# Side-chain replacements in a minibinder against an Akkermansia MnmC-like methyltransferase

The target is an MnmC-like methyltransferase domain-containing protein from Akkermansia, possibly a single domain of it. The site spans several strands, which expose aromatic, aliphatic and polar side chains, and neighbouring loops, one of them rich in lysine.

Target sequence: MKPITKLASSTLPDGSVLDLWERDGFHFLLRDGVQTASSFSHGSNEAAAAMAAAPVKRANQPSFLLDGLGLGFTLFALMDQIRREKARFIVAEPCKPLIYWHKELMNQERPGFLHDPRVSVEFTPALQIARKNPKSFHAILSHSTHERMNLSVAEASDYFAALKQGGLLVITVARPDTRLSRTLQKAGFEVSTEAVPASHKGKKTAFHTVILGKKGRFVPFSAHQS

Starting design, a helical minibinder of 83 residues: MSPREMLKELLEELIEEVEKISPDEDILETLRRRIEEFVERVGDEDVEEFLKELLYNLEISVARNGQNGEALKRVIENFLEEF

In silico complex, binder last:
């Protein structure tokens, strides 16, 4: 009944255009006309959040770095999984307009979730935050189901260094990516992958791939430096 | 045939149809009709939800680009990547 409506548009520093569209209370985030997030399908965001949360269910001060905000589903699901008052969720979102859109145009869906005292939004790329914060995070999460994740070994090593021992890098992509898995292995991660439903509601018609990079594979005693 | 397999087949057929449709035709309406008929025939809630998201993306493409067959085909191809 309601027509498709463009709620907002912004040109990013790299010249790409980010659009927010709405129909019937559903939101669609597009970069240069290609959907990067929608409220129809956020099952993989929830699966990734659950996987990131599970190892640290009892940690006193669990700490997370999120590479981007999107439509907020990963952050919201992670906050629901981790109820600790001392938890820390750092959202690395360089796109200031997207934060404004959450607060002004989409606030009714998750009222005030970005104002939770455990949430810190940084207008800085996630890798810059990682480089400044060695051994700081229990998990780092990146959701990129519509663009190929091009992570160099050096960049993957920056994430590795930013994780606490036993920490987890959680990357969600549209389909299996052996090149990315190999890059993570070269940076020192123990890599595994899991197919998860893309849908949050229904049967399993479409899937995304979660690539898990674990830091904290025990080094054999003979190789240990101390 | 599973709903997932039927859905993949539909997406491939829609791409082929976009390639054949005359520039004078309403491509969006043709695709909408095919999608709605498929949803009615299959009667599966997950299929319906997936295709409703696709249809909204096709509508957005028309709002951005008009009845541009290449743009519409790209939308369908992006959804097909989940298979």
């Amino acid at each position: 009944m309601k027509p498709i409506t463009k709620l907002a548009s912004s040109t990013l520093p790299d010249g790409s255009v980010l659009d927010l569209w709405e129909r019937d209370g559903f939101h669609f985030l597009l970069r240069d006309g290609v959907q990067t997030a929608s409220s129809f399908s956020h099952g993989s965001n929830e699966a990734a959040a659950a996987m990131a949360a599970a190892p640290v269910k009892r940690a006193n001060q669990p700490s997370f770095l999120l590479d981007g905000l999107g439509l907020g589903f990963t952050l919201f699901a992670l906050m629901d999984q981790i109820r600790r008052e001392k938890a820390r969720f750092i959202v690395a979102e360089p796109c200031k307009p997207l934060i404004y859109w959450h607060k002004e145009l989409m606030n009714q869906e998750r009222p005030g979730f970005l104002h939770d005292p455990r949430v810190s939004v940084e207008f800085t790329p996630a890798l810059q935050i990682a480089r400044k914060n060695p051994k700081s995070f229990h998990a780092i999460l990146s959701h990129s189901t519509h663009e190929r994740m091009n992570l160099s070994v050096a960049e993957a090593s920056d994430y590795f260094a930013a994780l606490k021992q036993g920490g987890l890098l959680v990357i969600t992509v549209a389909r299996p990516d052996t090149r990315l898995s190999r890059t993570l292995q070269k940076a020192g991660f123990e890599v595994s992958t899991e197919a998860v439903p893309a849908s949050h509601k229904g049967k399993k018609t479409a899937f995304h791939t979660v690539i898990l990079g674990k830091k904290g594979r025990f080094v054999p005693f003979s190789a240990h430096q101390s | 045939m599973s709903p997932r397999e039927m859905l993949k087949e539909l997406l491939e057929e829609l791409i082929e149809e976009v390639e054949k449709i005359s520039p004078d035709e309403d491509i969006l309406e043709t695709l909408r009709r095919r999608i709605e008929e498929f949803v009615e025939r299959v009667g599966d809630e997950d299929v319906e939800e997936f295709l409703k998201e696709l249809l909204y993306n096709l509508e957005i493409s028309v709002a951005r680009n008009g009845q541009n067959g290449e743009a519409l085909k790209r939308v369908i191809e992006n959804f097909l990547e989940e298979f």

Binder helix 3 lies across target Trp21, Phe28, Gln35 and Phe40, while helix 4 reaches target His208. All structures and effects on binding are computed predictions, not measurements. Each trial makes replacements in the best binder so far, called the parent, and is compared with it.

## 1. Glu53Lys, Glu82Tyr

With Glu53Lys and Glu82Tyr, the design is a far poorer predicted binder. In the parent, Glu53 on helix 3 hydrogen-bonds to target Gln35 and Ser38, and Glu82 on helix 4 rests against target His208. The variant cannot be placed reliably, so its contacts are unknown. Lysine cannot accept hydrogen bonds as glutamate does, but either replacement could be responsible.

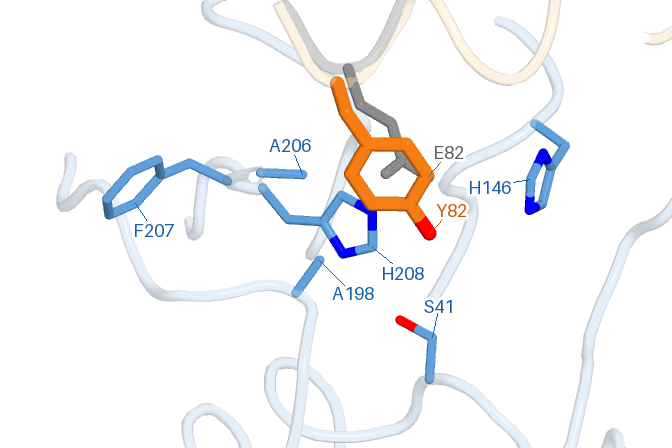
Glu82Tyr, with the variant laid onto the parent's pose, showing the old side chain in gray, the new in orange, and target residues including His146, Phe207 and His208 in blue. Only one of the repeated predictions is pictured each time, with dashes for its possible hydrogen bonds; some don't hold up in repeat predictions, and the text doesn't count them.

## 2. Lys52Arg, Asn57Met

Lys52Arg and Asn57Met, both on helix 3, improve the modelled interface. Arg52 lies against target Phe40, as the lysine did. Met57 gives up a hydrogen bond to target Gln35 and instead packs against that residue and target Phe28 and Leu30. The added nonpolar contact may explain the gain, although neither replacement is tested alone. Both are carried forward.

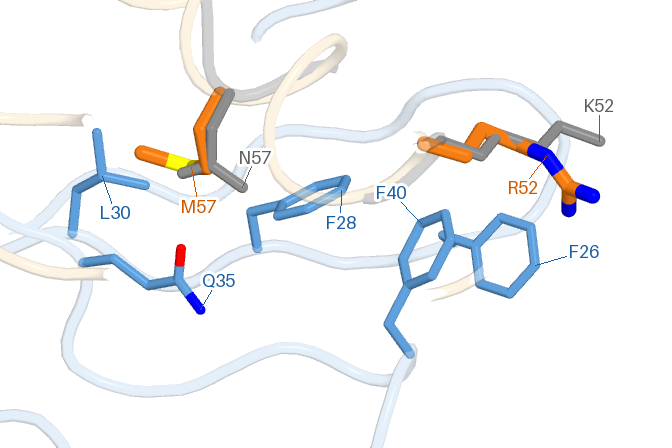
Asn57Met and Lys52Arg with target Phe28, Leu30, Gln35 and Phe40.

## 3. Met57Asn, Glu81Asp

The pair Met57Asn and Glu81Asp is inferior by the score. Asn57 recovers its hydrogen bond to target Gln35 but loses target Phe28 and Leu30. On helix 4, the backbone of Glu81 hydrogen-bonds to target Arg175, which Asp81 only grazes. Either loss could matter, and the parent stays.

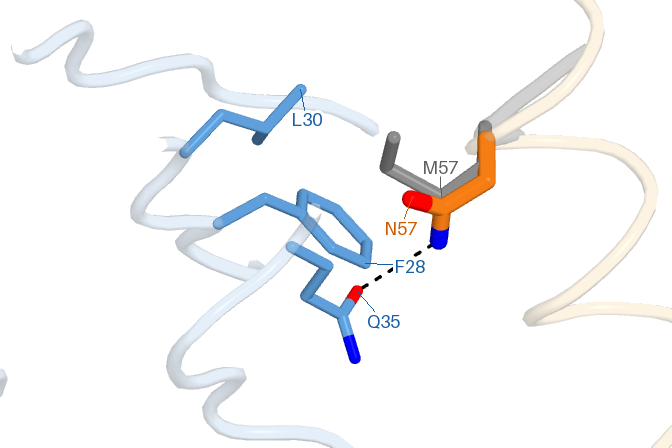
Met57Asn beside target Phe28, Leu30 and Gln35.

## 4. Leu54Phe, Met57Asn, Glu81Arg

Leu54Phe, Met57Asn and Glu81Arg leave predicted binding about the same. Position 54 on helix 3 has no lasting target contact in either form, and Asn57 again trades nonpolar packing for a hydrogen bond. Arg81 lies against target His146 and hydrogen-bonds to its backbone, possibly offsetting losses elsewhere. Nothing is carried forward.

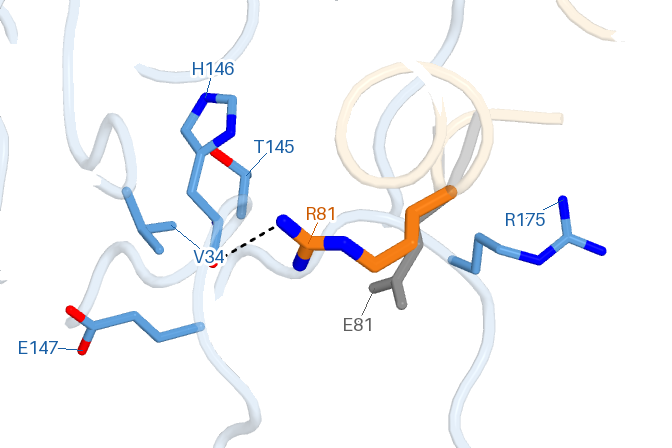
Glu81Arg near target His146, Glu147 and Arg175.

## 5. Phe79Asn, Glu81Trp

After Phe79Asn and Glu81Trp on helix 4, the modelled interface deteriorates. Trp81 packs against target Glu147 and Arg175 but lacks the parent's backbone hydrogen bond. Phe79 only brushes target Gln35, and Asn79 makes no persistent contact. Removing the ring might weaken the binder's own packing, which the interface contacts cannot show.

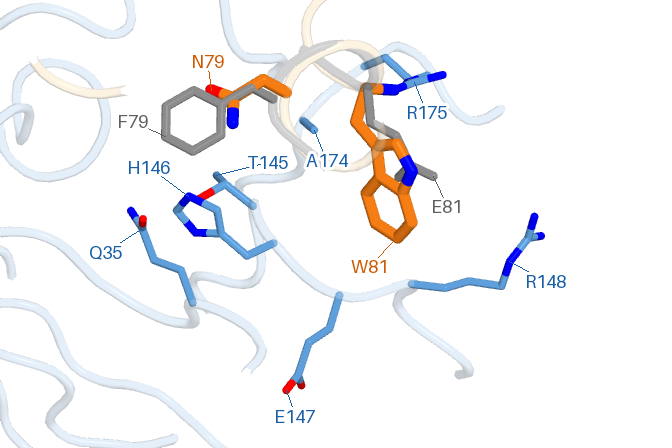
Glu81Trp and Phe79Asn with target Gln35, His146, Glu147 and Arg175.

## 6. Arg52Lys, Ile60Met, Glu82Ser

Combining Arg52Lys, Ile60Met and Glu82Ser gives a much poorer predicted binder, with no dependable pose. In the parent, Ile60 on helix 3 sits among target Ile4, Trp21 and Phe28, Arg52 meets target Phe40, and Glu82 skims the region around target His208. A flexible methionine may fit the hydrophobic patch less well than branched isoleucine, but the effects cannot be separated.

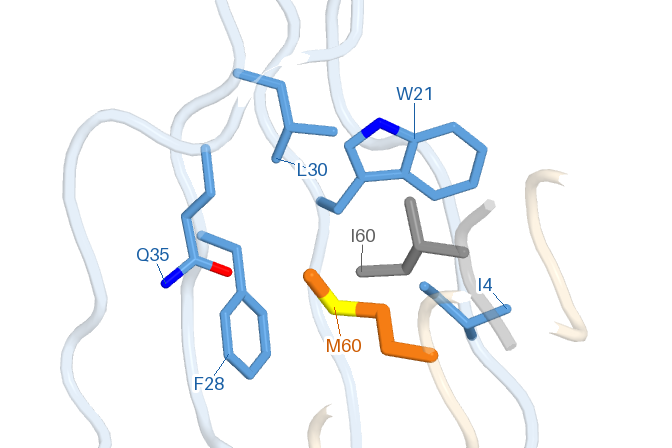
Ile60Met among target Ile4, Trp21, Phe28 and Leu30.

## 7. Phe50Thr, Met57Glu

Phe50Thr with Met57Glu is far inferior by the score, and the variant's placement is uncertain. Glutamate would bring a charge to where Met57 touches target Phe28 and Leu30, a probable desolvation cost. Phe50 on helix 3 has no stable target contact in this parent, so any effect there may be indirect.

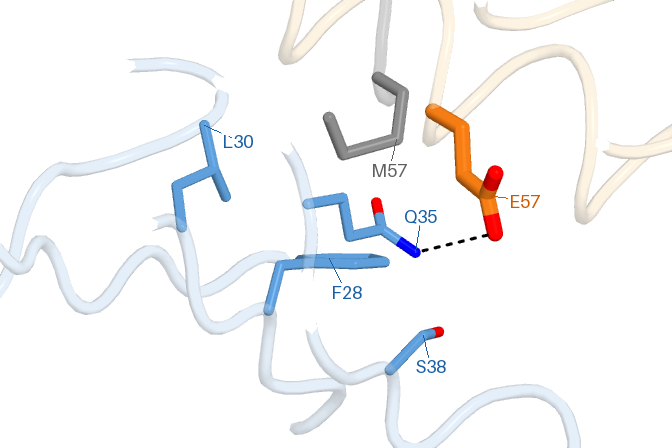
Met57Glu near target Phe28, Leu30, Gln35 and Ser38.

## 8. Glu49His, Arg52Asn, Met57Leu

With Glu49His, Arg52Asn and Met57Leu on helix 3, the design is roughly level by the score. His49 loses the salt bridge to target Lys201 but still touches it, and adds a hydrogen bond to the backbone of target Phe40. Asn52 stays against that phenylalanine, and Leu57 keeps target Phe28 and Gln35. Much the same surface remains covered, which may explain the tie. The parent is retained.

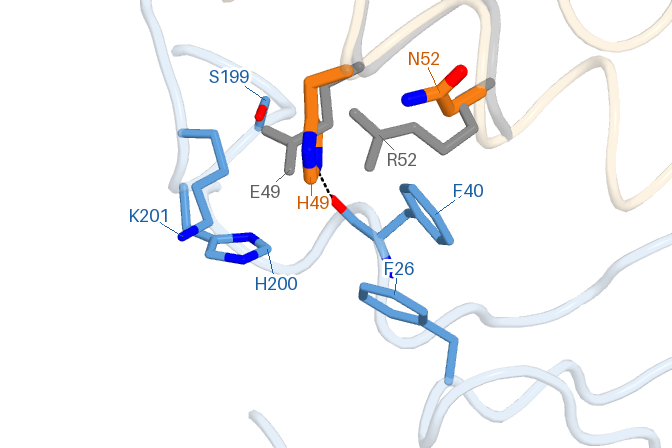
Glu49His and Arg52Asn around target Phe40 and Lys201.

## 9. Arg52Lys, Tyr56Phe, Asn78Met

Arg52Lys, Tyr56Phe and Asn78Met make a better predicted binder. Lys52 keeps target Phe40. On helix 3, Phe56 loses tyrosine's hydrogen bond to target Asp24 but remains against target Arg23, Phe26, Phe28 and Phe40.

On helix 4, Asn78 hardly reaches target Val34, whereas Met78 packs against target Gln35 and His146 and bonds to the histidine through its own backbone. Binder Glu81 and Glu82 also gain hydrogen bonds to that histidine. Closer engagement of helix 4 is a plausible cause, though no replacement is isolated. This variant becomes the parent.

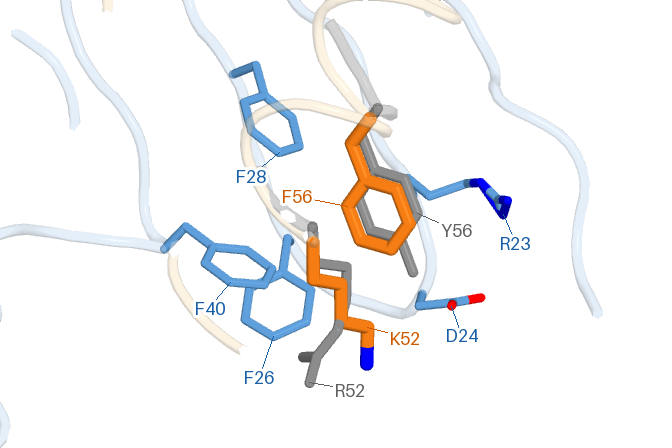
Tyr56Phe and Arg52Lys with target Arg23, Asp24, Phe26, Phe28 and Phe40.

## 10. Arg64Ser, Arg74Ala

Under Arg64Ser and Arg74Ala, the modelled interface deteriorates sharply. Arg64 on helix 3 forms a salt bridge with target Asp19 and lies against target Trp21, while the short serine scarcely reaches either. Position 74 on helix 4 has no regular target contact before or after, although binder Met78 and Glu81 lose their hydrogen bonds to target His146. Losing the reach and charge of Arg64 is the more direct explanation, but remains an inference.

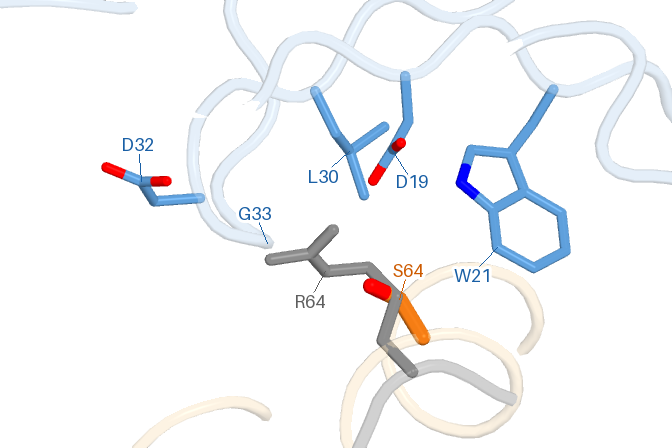
Arg64Ser opposite target Asp19, Trp21 and Gly33.

## 11. Arg64Lys, Phe83Tyr

The variant carrying Arg64Lys and Phe83Tyr is a far poorer predicted binder and has no trustworthy pose. Lysine preserves the charge facing target Asp19 but lacks the flat guanidinium group that may suit target Trp21. Tyrosine adds a hydroxyl to the binder's terminal Phe83, which touches target Thr205 and Ala206 in the parent. Either conservative change could be the costly one.

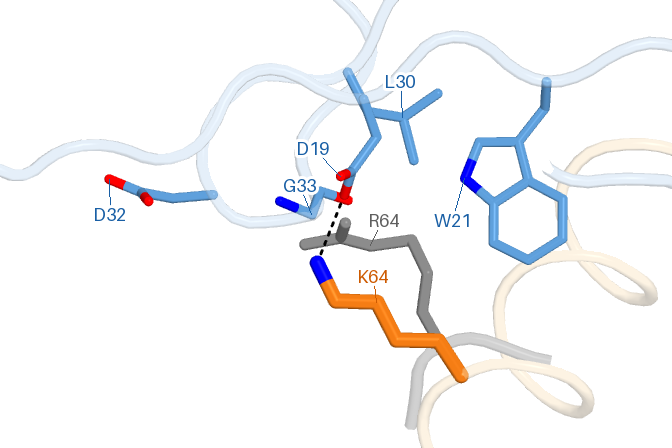
Arg64Lys near target Asp19, Trp21 and Asp32.

## 12. Met57Asn, Ala63Ile

Met57Asn together with Ala63Ile is superior by the score. On helix 3, Ala63 touches only target Trp21, while the larger isoleucine also reaches target Ile4. Asn57 exchanges methionine's packing for the hydrogen bond to target Gln35, and binder Glu53 gains one to target Ser41. Since Met57Asn brings no gain in its earlier combinations, fuller hydrophobic packing by Ile63 may contribute, though the parent also differs. Both replacements are kept.

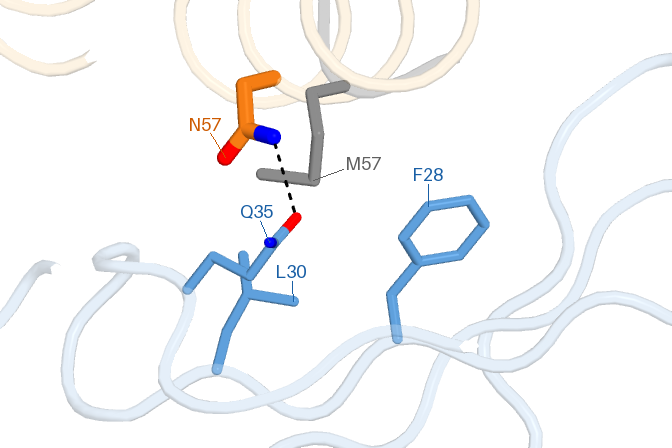
Met57Asn with target Phe28, Leu30 and Gln35.

## 13. Glu49Gln, Ile60Leu

Glu49Gln and Ile60Leu yield a much poorer predicted binder, whose position on the target is unresolved. Glutamine removes the charge that pairs with target Lys201. Leucine moves the branch point of a side chain fitted against target Ile4, Trp21 and Leu30. Trial 8 tolerates losing the same salt bridge, so shape at position 60 is the likelier cause.

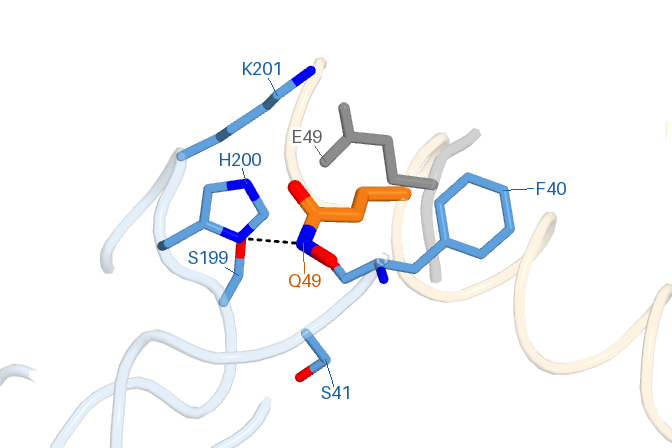
Glu49Gln beside target Phe40 and Lys201.

## 14. Phe50Leu, Glu82Lys

With Phe50Leu and Glu82Lys, the modelled interface deteriorates greatly. In this parent, Glu82 hydrogen-bonds to target His146 and His208 and pairs backbone to backbone with target Phe207. Lys82 retains only a glancing contact with target His146, suggesting that the histidines favor a hydrogen-bond acceptor. Position 50 shifts from target Ala206 to Thr205 and may share the cost.

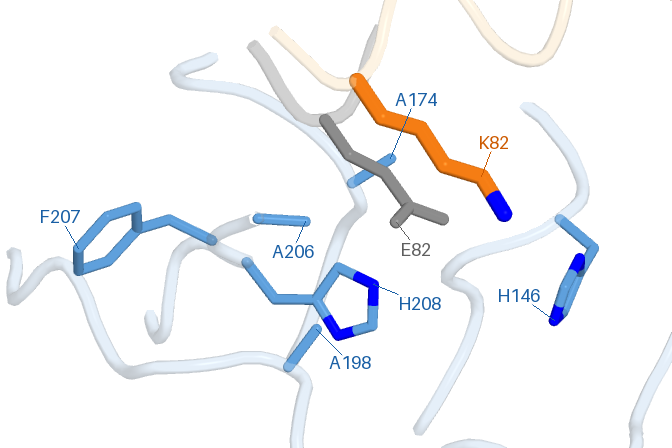
Glu82Lys among target His146, Phe207 and His208.

## 15. Asp46Val, Glu82Gln

Asp46Val and Glu82Gln leave the score essentially unchanged. Gln82 keeps the hydrogen bonds to target Phe207 and His208, though not His146, so a negative charge seems dispensable here. On helix 3, Val46 gives up aspartate's hydrogen bonds to target Ser199 and Thr205 and lies against target Lys201 and Lys203. The parent stands.

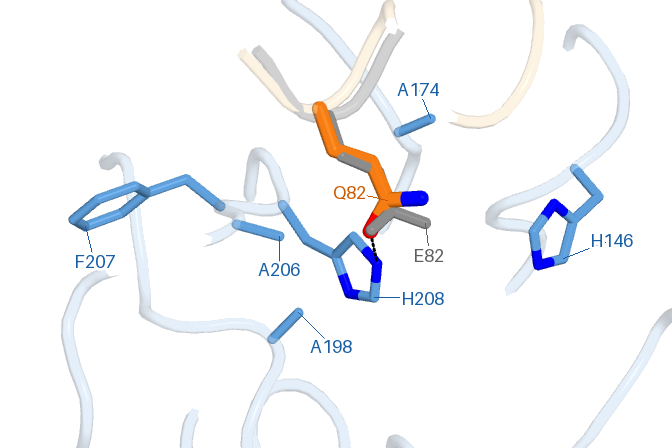
Glu82Gln with target His146, Ala206, Phe207 and His208.

## 16. Glu49Leu, Ile60Tyr

The combination of Glu49Leu and Ile60Tyr is far inferior by the score. Leu49 touches target Phe26 and Lys201 but loses the salt bridge and the contact with target Phe40. Tyr60 keeps target Trp21 and Leu30 but meets target Gly33 in place of Ile4. The ring may be a poor shape for this patch, although both replacements could contribute.

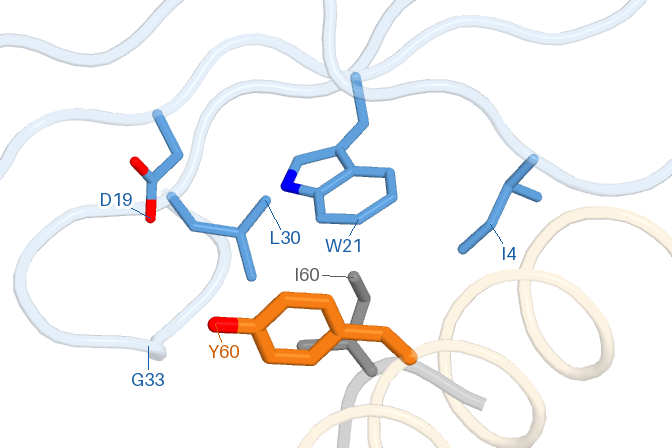
Ile60Tyr among target Ile4, Trp21, Leu30 and Gly33.

## The best design and what the target favors

The design from trial 12 ranks highest and is a far better predicted binder than the start, with a confidently modelled interface. It carries Tyr56Phe, Ala63Ile and Asn78Met, while positions 52 and 57 return to their starting residues.

Final sequence: MSPREMLKELLEELIEEVEKISPDEDILETLRRRIEEFVERVGDEDVEEFLKELLFNLEISVIRNGQNGEALKRVIEMFLEEF

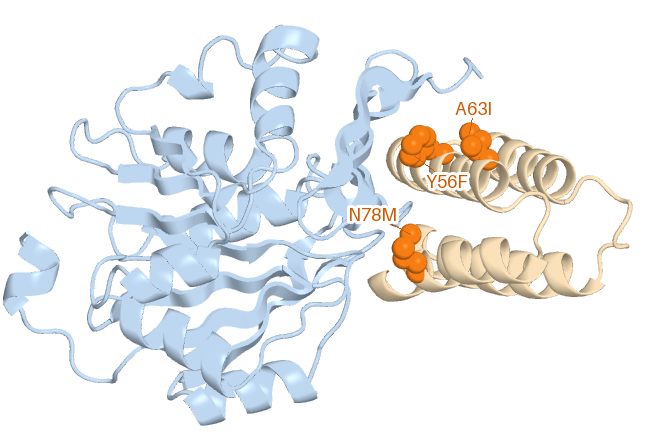
The whole final complex, with the target in pale blue, the binder in pale orange and side chains that differ from the start as orange spheres.

The predictions favor a hydrophobic face on binder helix 3, with Phe56, Ile60 and Ile63 covering the patch formed by target Ile4, Trp21, Phe28 and Leu30. Beside it, they favor binder Glu53 as a hydrogen-bond partner for target Gln35, Ser38 and Ser41, and arginine at position 64, which in the final model bonds to the backbone of target Asp32. On helix 4, they favor Met78 against target His146 and a glutamate or glutamine at position 82 that can reach target His208. Binder position 52 appears permissive, and position 57 accommodates asparagine, methionine or leucine.

Because replacements come in groups, the cautions are inferences. The predictions disfavor variants that replace binder Ile60 or Arg64, even conservatively, put lysine at 53 or 82, serine or tyrosine at 82, or glutamate at 57, or remove the aromatic rings at 50 or 79.